The surface that this minibinder covered on a glycosyltransferase from Pseudomonas aeruginosa was built mostly from helices, with short stretches of loop alongside. It offered a mixture of aromatic rings, aliphatic side chains and charged groups. All the structures and binding outcomes described here came from computation, and none was measured in an experiment.

Target sequence: LLALTGVLGIGEGHLFHHRKARRLVSGDFAKSGSLFQDFHRVIGWSGTSGGYRFLYDIEIPLSHLFRDHPEWKLRIVSDRPPEFKVIPAEKVEFIRWTETNEVETIAGMDIGIMPLADDLWSRGKCSYKMLLYMACGLPVVVSEYGMNRDVLARGFIGYGAVDDEGWYESLAALVKDPEARVRAGQNGRDIIERHYSLDVVCDLWAMVIGSVAPGKGTR

Starting binder, 88 residues: SLDEEEKKELFKKVFRFIKIIGKYAGGEFSEEQTKKLKEILKILIDFYVEGKLDELVEALEEFAKKNNLSEEEVLALKIFVSIFLSFA

Here is the predicted structure of the unmutated complex.
Amino acid sequence: LLALTGVLGIGEGHLFHHRKARRLVSGDFAKSGSLFQDFHRVIGWSGTSGGYRFLYDIEIPLSHLFRDHPEWKLRIVSDRPPEFKVIPAEKVEFIRWTETNEVETIAGMDIGIMPLADDLWSRGKCSYKMLLYMACGLPVVVSEYGMNRDVLARGFIGYGAVDDEGWYESLAALVKDPEARVRAGQNGRDIIERHYSLDVVCDLWAMVIGSVAPGKGTR
Amino acid sequence: SLDEEEKKELFKKVFRFIKIIGKYAGGEFSEEQTKKLKEILKILIDFYVEGKLDELVEALEEFAKKNNLSEEEVLALKIFVSIFLSFA
């Protein structure tokens, strides 16, 4: 672990800091008139609208969380607005996703979420959004399946949840504890820098690919 | 099986994601790092298109055991494969 950081020359001085500036990244945000300029706390989800079914699966615990912690709001970064049945519209900020605004809109969140279903797809996927949230220095709450479990096991970066009670309790724990949010965000950044940086991943894959070089292995 | 345009789109999506992670984890990529990433991604996409990604994952696990890779190094490799599954 330490050898990888030193050998690859990966710097340790570049942190996404604890403070986040909430920012406008597109005209859609400006058109909504909701800038969150009052420094509201933001739970955020980024994904395509095809993933909304997973968000809707946890709508009830989210609604309870916003009822109990009214200073917190939900940011949705996606191709089209969600249609929540229970969460009040004034709790939701929709930002239309673009290739150029993804990082800034995520960096403006305080907690990143990624609900998923427990199915065959989840076992074979790493939610790349989890890694992106971590790289942006956010604590996370994710469905505790597949590779998400393995990443959660690397250190305190937030929580895994599998049912409504777990979702509510995990989010509430982070909402109530700013120091835990900072610590989890720092830990997530450290994990990304040490284990999932370009040089680490590419060097390891080059060695694996070299071990199975095409042509020689097929004869 | 993917056609050439689909392969290009998969490459762009994965390449962009990895550059974003790298930028936020350790700063800008050098031209050499970018070139290495492109070479690795092209090879991984070829394995995926040929239906050999499972074979590559098995080789990864055998390589990890033979070379005493840490659990964290193995996880990094598996996550990289999982990224293709998320975009494919």

The starting design could not be placed on the target with confidence. Its first variant carried F63R in helix 3 and E73F in helix 4, and predicted affinity fell. One mutation traded a ring for a charge and the other did the reverse, but the binding mode stayed unresolved, so no contacts could explain the decline. Neither was kept.

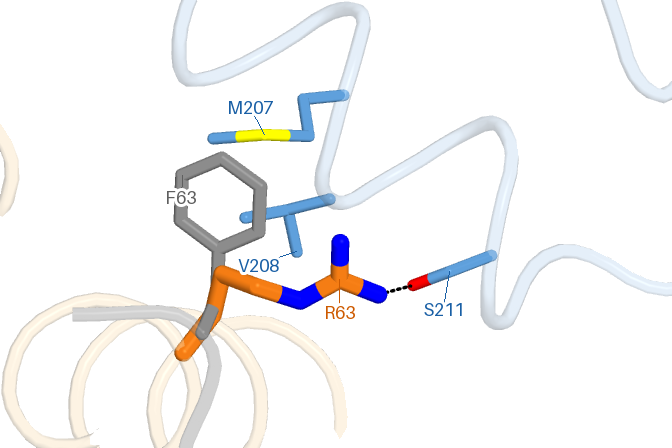
F63R, with the old side chain in gray, the new one in orange, and target Met207, Val208 and Ser211 in blue. These views use one predicted model apiece and draw its polar contacts as dashes; the text counts only contacts that most of the models share.

Pairing F63Y with L85E raised predicted affinity, making this variant the best design so far. The binder now took up a defined position, with Tyr63 of helix 3 against target Met207 and Val208, while Glu85 of helix 4 only grazed target Lys125. A tyrosine ring suits such nonpolar neighbors, but so does phenylalanine, and the gain could not be assigned to either mutation alone.

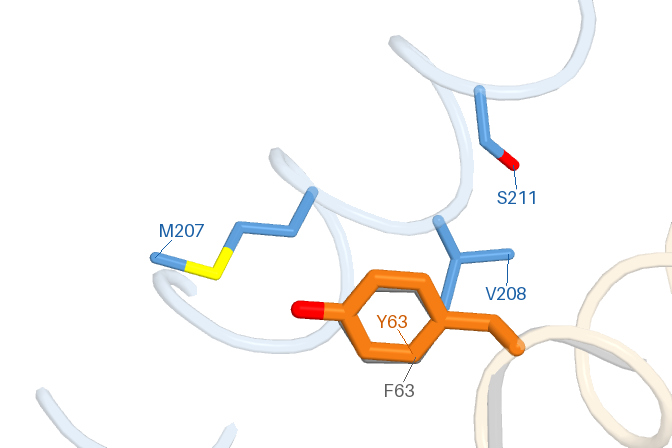
F63Y beside target Met207, Val208 and Ser211.

A59L and Y63L, both in helix 3, left predicted affinity about the same and were not adopted. The binder shifted, bringing its Leu63 onto target Val208 and Val212, while Leu59 brushed target Arg219. Binder Asn67 gained a hydrogen bond to target Ser211, but helix 1 gave up packing on target Glu99 and Leu131. Gains and losses may have balanced, and the tyrosine hydroxyl appeared dispensable in this arrangement.

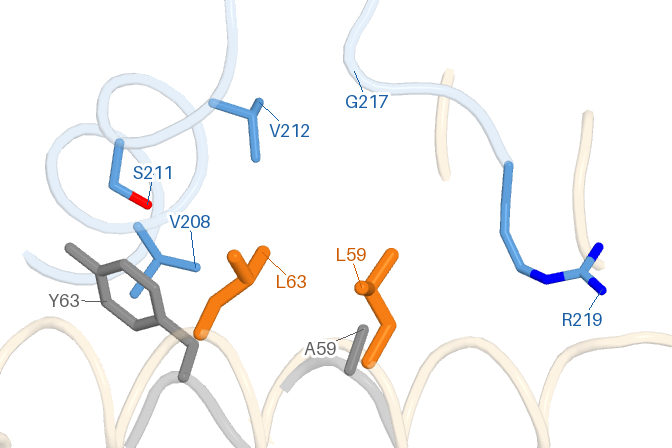
Y63L and A59L near target Val208, Val212 and Arg219, with the old binder laid onto the new pose.

The combination of F29I and L77I was computed to be roughly neutral, so the best design so far stood. Ile29, in a binder loop, met target Leu198 as phenylalanine had. In helix 4, Ile77 took over the leucine's contacts with target Leu204 and Trp205. Both sites apparently accepted a hydrophobic side chain of somewhat different shape.

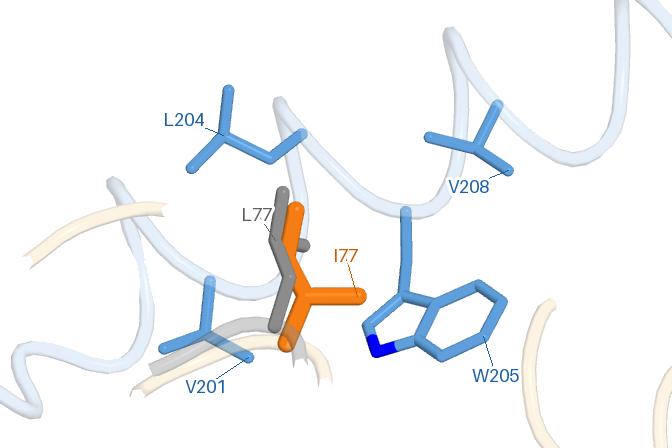
L77I among target Val201, Leu204, Trp205 and Val208.

With L60Y and F80R, predicted affinity fell sharply, and the pair was discarded. Binder Leu60 in helix 3 and Phe80 in helix 4 had both rested on target Trp205, with Phe80 also reaching target Val201. The variant had no reliable placement. Burying an arginine in this nonpolar patch would probably be costly, although the larger tyrosine could also have crowded the tryptophan.

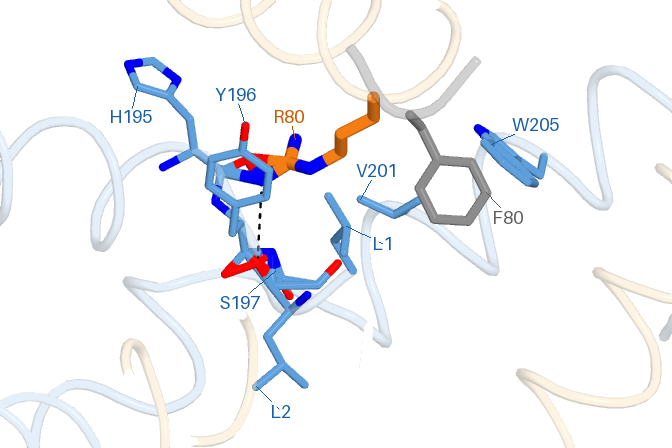
F80R near target Tyr196, Val201 and Trp205.

E72H together with A76E was computed to be unfavorable and was dropped. In helix 4, Glu72 had formed a salt bridge with target Arg154 and leaned on target His195, while Ala76 lay against target Tyr196. After mutation, the binder's position became uncertain. Histidine cannot supply the negative charge of that bridge, and glutamate may have been too large or too charged for the alanine's place.

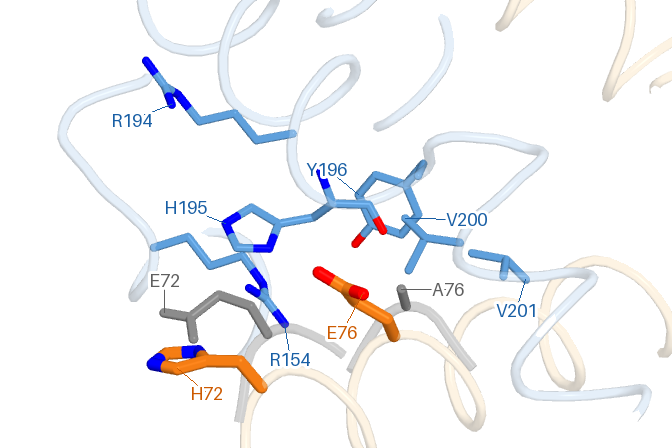
A76E and E72H with target Arg154, His195 and Tyr196.

Predicted affinity fell when E72M was combined with L77F, and neither was retained. Once more, no dependable binding mode emerged. Methionine removed the binder carboxylate that had paired with target Arg154, a loss shared with the preceding variant. A rigid ring at binder position 77 may also have fitted less easily than leucine or isoleucine against target Leu204 and Trp205.

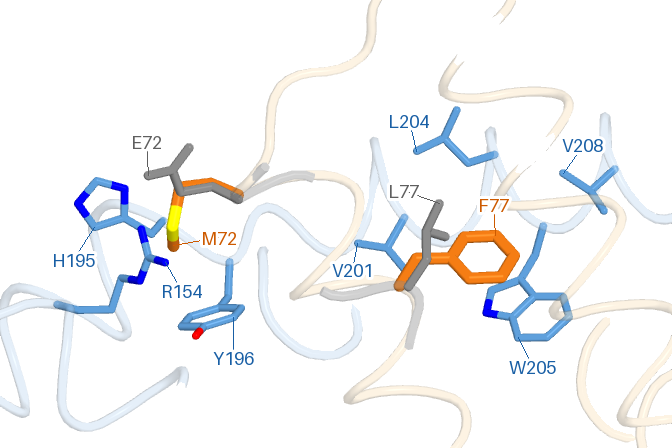
L77F and E72M with target Arg154, Leu204 and Trp205.

F17M and S86A were computed to be favorable, and both entered the best design so far. Met17 in helix 1 preserved the packing on target Tyr128 and Leu132, and Ala86 in helix 4 stayed against Tyr128. Nearby, binder Ile20 reached target Val103, and binder Ile21 moved from target Leu131 to Tyr196, although helix 4 lost some packing. The flexible methionine may have let helix 1 settle differently, but its effect was not isolated.

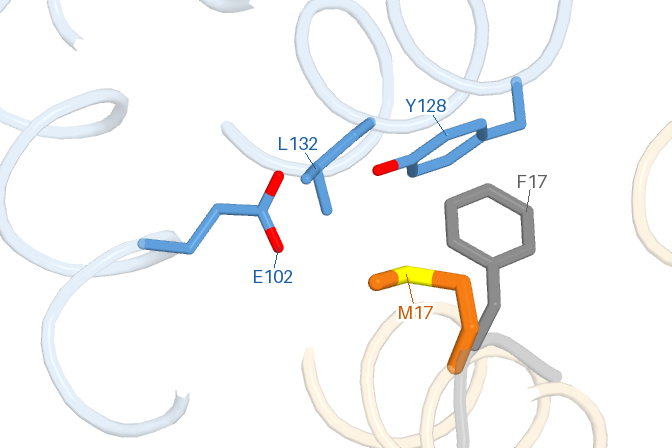
F17M beside target Glu102, Tyr128 and Leu132.

Introducing A59K and E85M lowered predicted affinity, so both were set aside. Binder Lys59 pressed on target Val212, which alanine had only skimmed, whereas Met85 lost the glutamate's faint contact with target Lys125. Packing increased elsewhere, so the contacts did not readily explain the result. Both mutations made the binder's charge more positive, which may have mattered near basic target residues.

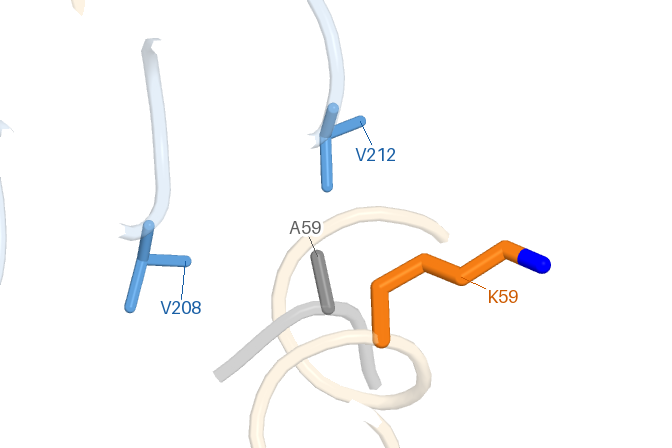
A59K next to target Val208 and Val212.

The variant bearing I20Q and L60D was computed to be strongly unfavorable and went no further. Binder Ile20 had covered target Val103, and binder Leu60 had lain on target Trp205. With polar groups in their places, the complex could no longer be modelled confidently. Aspartate is especially costly to strip of water, and this second setback involving position 60 suggested a preference for an aliphatic side chain there.

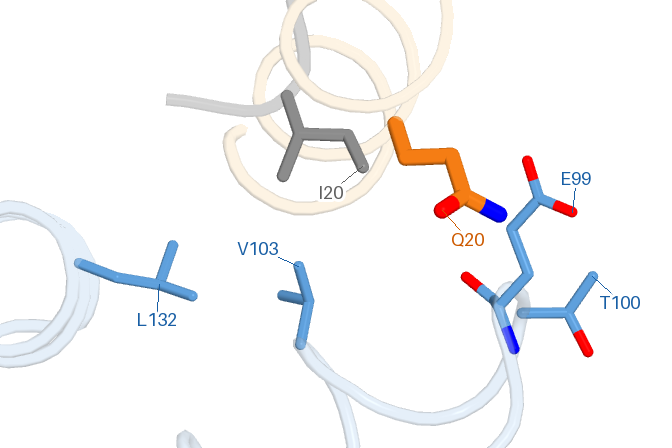
I20Q near target Glu99, Val103 and Leu132, with the variant laid onto the earlier design's pose.

With A76S and A86S in helix 4, predicted affinity rose sharply, and this became the best design so far. The restored Ser86 still packed against target Tyr128 and now hydrogen-bonded to its backbone. Ser76 lay against target His195, as Ala76 had in the parent design. Binder Glu72 added a salt bridge to target Arg194, while binder Glu73 and Ile79 gained packing on target Leu204 and His195, respectively. Serine offers a hydroxyl with little added bulk, which may have helped seat the helix. Since Ser86 had been present earlier without that hydrogen bond, its value probably depended on its surroundings.

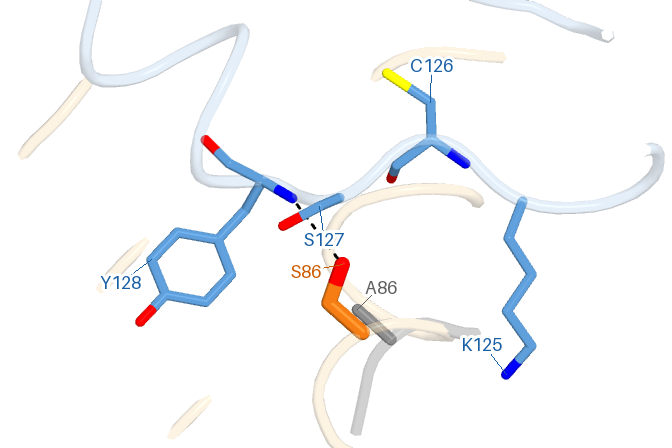
A86S alongside target Lys125, Cys126, Ser127 and Tyr128.

L37V and L77M raised predicted affinity further and were carried forward. Val37 in helix 2 kept target Leu198 and added Cys202. Binder Met77 retained target Leu204 and Trp205, extended to Val208, and made a backbone hydrogen bond to Trp205. Its long, unbranched side chain plausibly followed this nonpolar surface more closely, though either mutation could have contributed. The gain came despite the loss of a salt bridge between binder Lys36 and target Asp199.

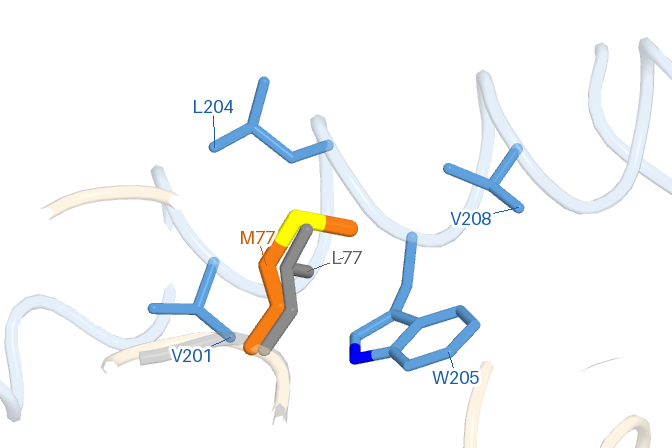
L77M among target Val201, Leu204, Trp205 and Val208.

Combining V57M with F80Y caused a large fall in predicted affinity, and the variant was rejected. Binder position 57 remained at the fringe of target Trp205. Binder Tyr80 kept target Leu198 and Val201 but exchanged Cys202 for Tyr196, and binder Val37 also lost Cys202. As with arginine earlier, a polar group at position 80 seemed poorly suited to this hydrophobic site, although a cost from Met57 could not be excluded.

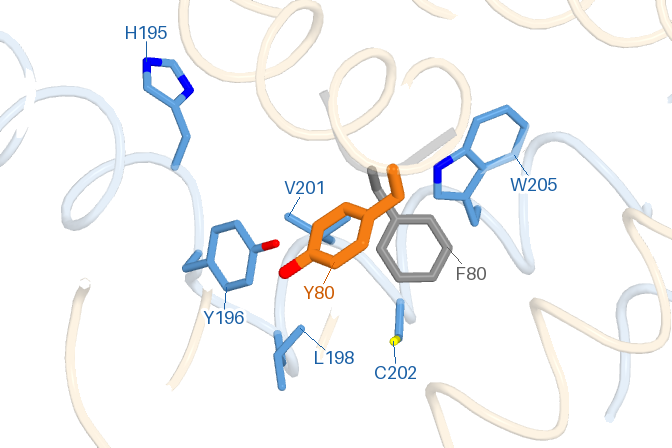
F80Y among target Tyr196, Leu198, Val201 and Cys202.

F29V with E72S was computed to be highly unfavorable and was not kept. Binder Val29 still touched target Leu198 but no longer reached Tyr196. Binder Ser72 preserved the hydrogen bond to target His195 while losing the salt bridges to Arg154 and Arg194. Every replacement of Glu72 had accompanied a decline, which suggested that its charge mattered, even though it was never mutated alone.

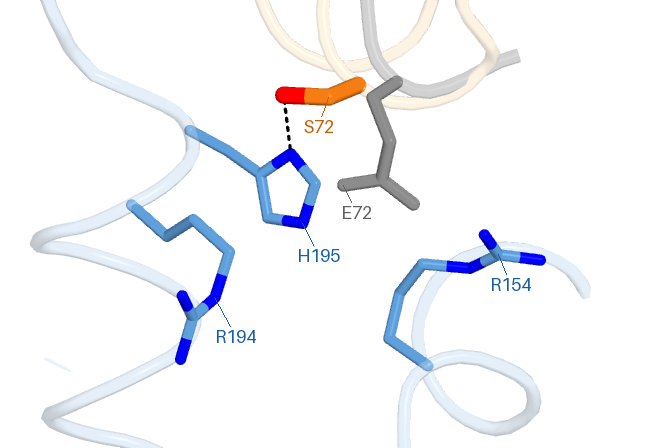
E72S with target Arg154, Arg194 and His195.

M17L and A25Y, both in helix 1, sent predicted affinity steeply down and were abandoned. Leu17 held target Tyr128 but lost Leu132, which both phenylalanine and methionine had reached. Tyr25 added target Glu193 to the alanine's contact with Ile192, yet binder Ile18 lost its backbone hydrogen bond to target Tyr196. The bulky ring may have displaced the helix, or the shorter leucine may have supported it less well.

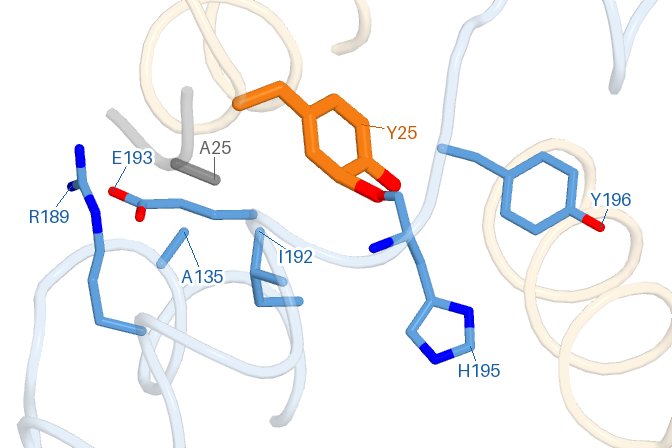
A25Y near target Ile192, Glu193 and Tyr196.

When S82V and F87S were made in helix 4, predicted affinity fell greatly, leaving the best design so far unchanged. Val82 touched target Cys126 and Met147 just as serine had. Ser87, however, found no lasting partner, whereas phenylalanine had packed against target Tyr128. Losing this contact between aromatic rings was the likelier cause, although helix 2 also shed contacts with target Asp199 and Cys202.

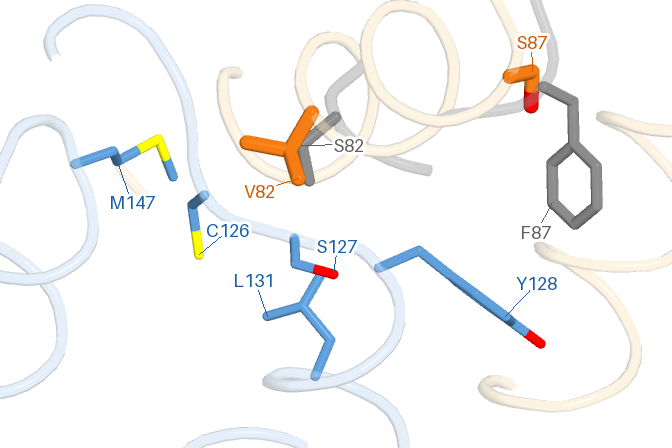
S82V and F87S with target Cys126, Tyr128 and Met147.

The pair V37I and M77G was computed to be very unfavorable and was discarded. Binder Ile37 retained target Leu198 but lost Cys202. Binder Gly77 kept the backbone hydrogen bond to target Trp205 while surrendering its packing on Leu204, Trp205 and Val208. Glycine probably left this patch poorly filled, and its conformational freedom may also have destabilized helix 4.

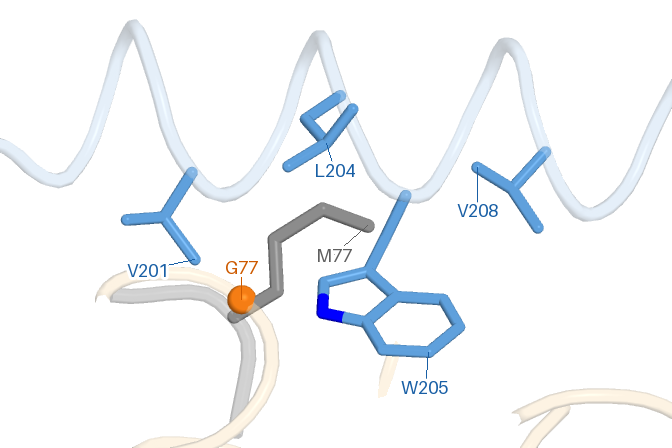
M77G among target Val201, Leu204, Trp205 and Val208.

Y24V and S82Y together produced a steep fall in predicted affinity and were not adopted. Val24 in helix 1 kept the contacts with target Val103, Ala135 and Arg189 and added Cys136. Binder Tyr82 stayed on target Met147 but exchanged packing on Cys126 for a hydrogen bond to Asp150. These local changes did not clearly explain so large a decline. The altered side-chain volumes may have tilted the binder, since helix 2 lost packing on target Asp199 and its salt bridge to Asp203.

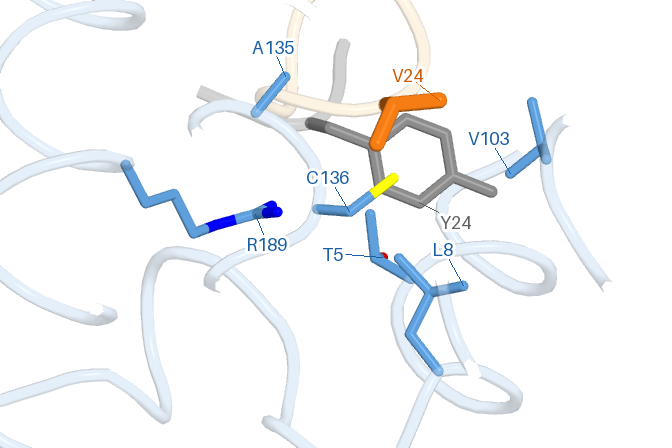
Y24V near target Val103, Ala135, Cys136 and Arg189.

The best design overall was therefore the one obtained with L37V and L77M. It differed from the start by F17M, L37V, F63Y, A76S, L77M and L85E, with position 86 back at serine. Its predicted affinity was far above that of the starting design, and its interface was modelled with confidence.

Final binder sequence: SLDEEEKKELFKKVFRMIKIIGKYAGGEFSEEQTKKVKEILKILIDFYVEGKLDELVEALEEYAKKNNLSEEEVLSMKIFVSIFESFA

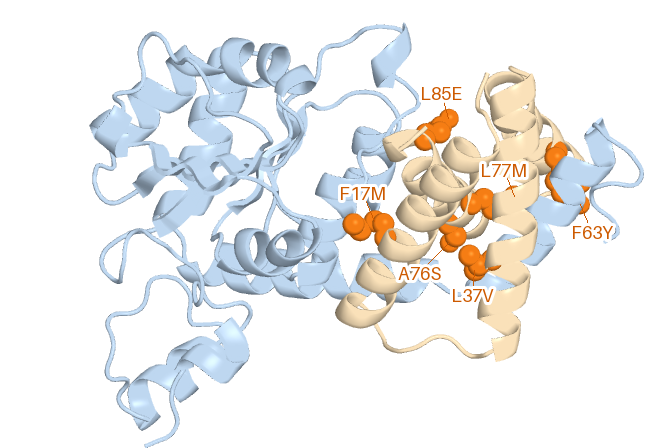
The whole final complex, with the target in pale blue, the binder in pale orange and the side chains that differ from the start as orange spheres.

The predictions favored a binder that covered the target helix running from Leu198 to Val212 with nonpolar surface. On the binder, this meant phenylalanine at 80, leucine at 60, valine at 37, methionine or another sizable aliphatic residue at 77, and tyrosine or leucine at 63. Around target Tyr128 and Leu132, the preferred binder offered methionine at 17, an aromatic ring at 87 and a serine at 86 able to hydrogen-bond to the target backbone. Binder Phe29 spanned target Tyr196 and Leu198, binder Glu72 supplied a negative charge for target Arg154 and Arg194, and small side chains were favored at binder positions 25, 76 and 82.

Because mutations came in pairs, these preferences remained inferences. The predictions argued against placing charged or polar groups at binder positions 20, 60 and 80, stripping away the side chains at 77 and 87, removing the charge at 72, and adding bulky rings at 25 and 82.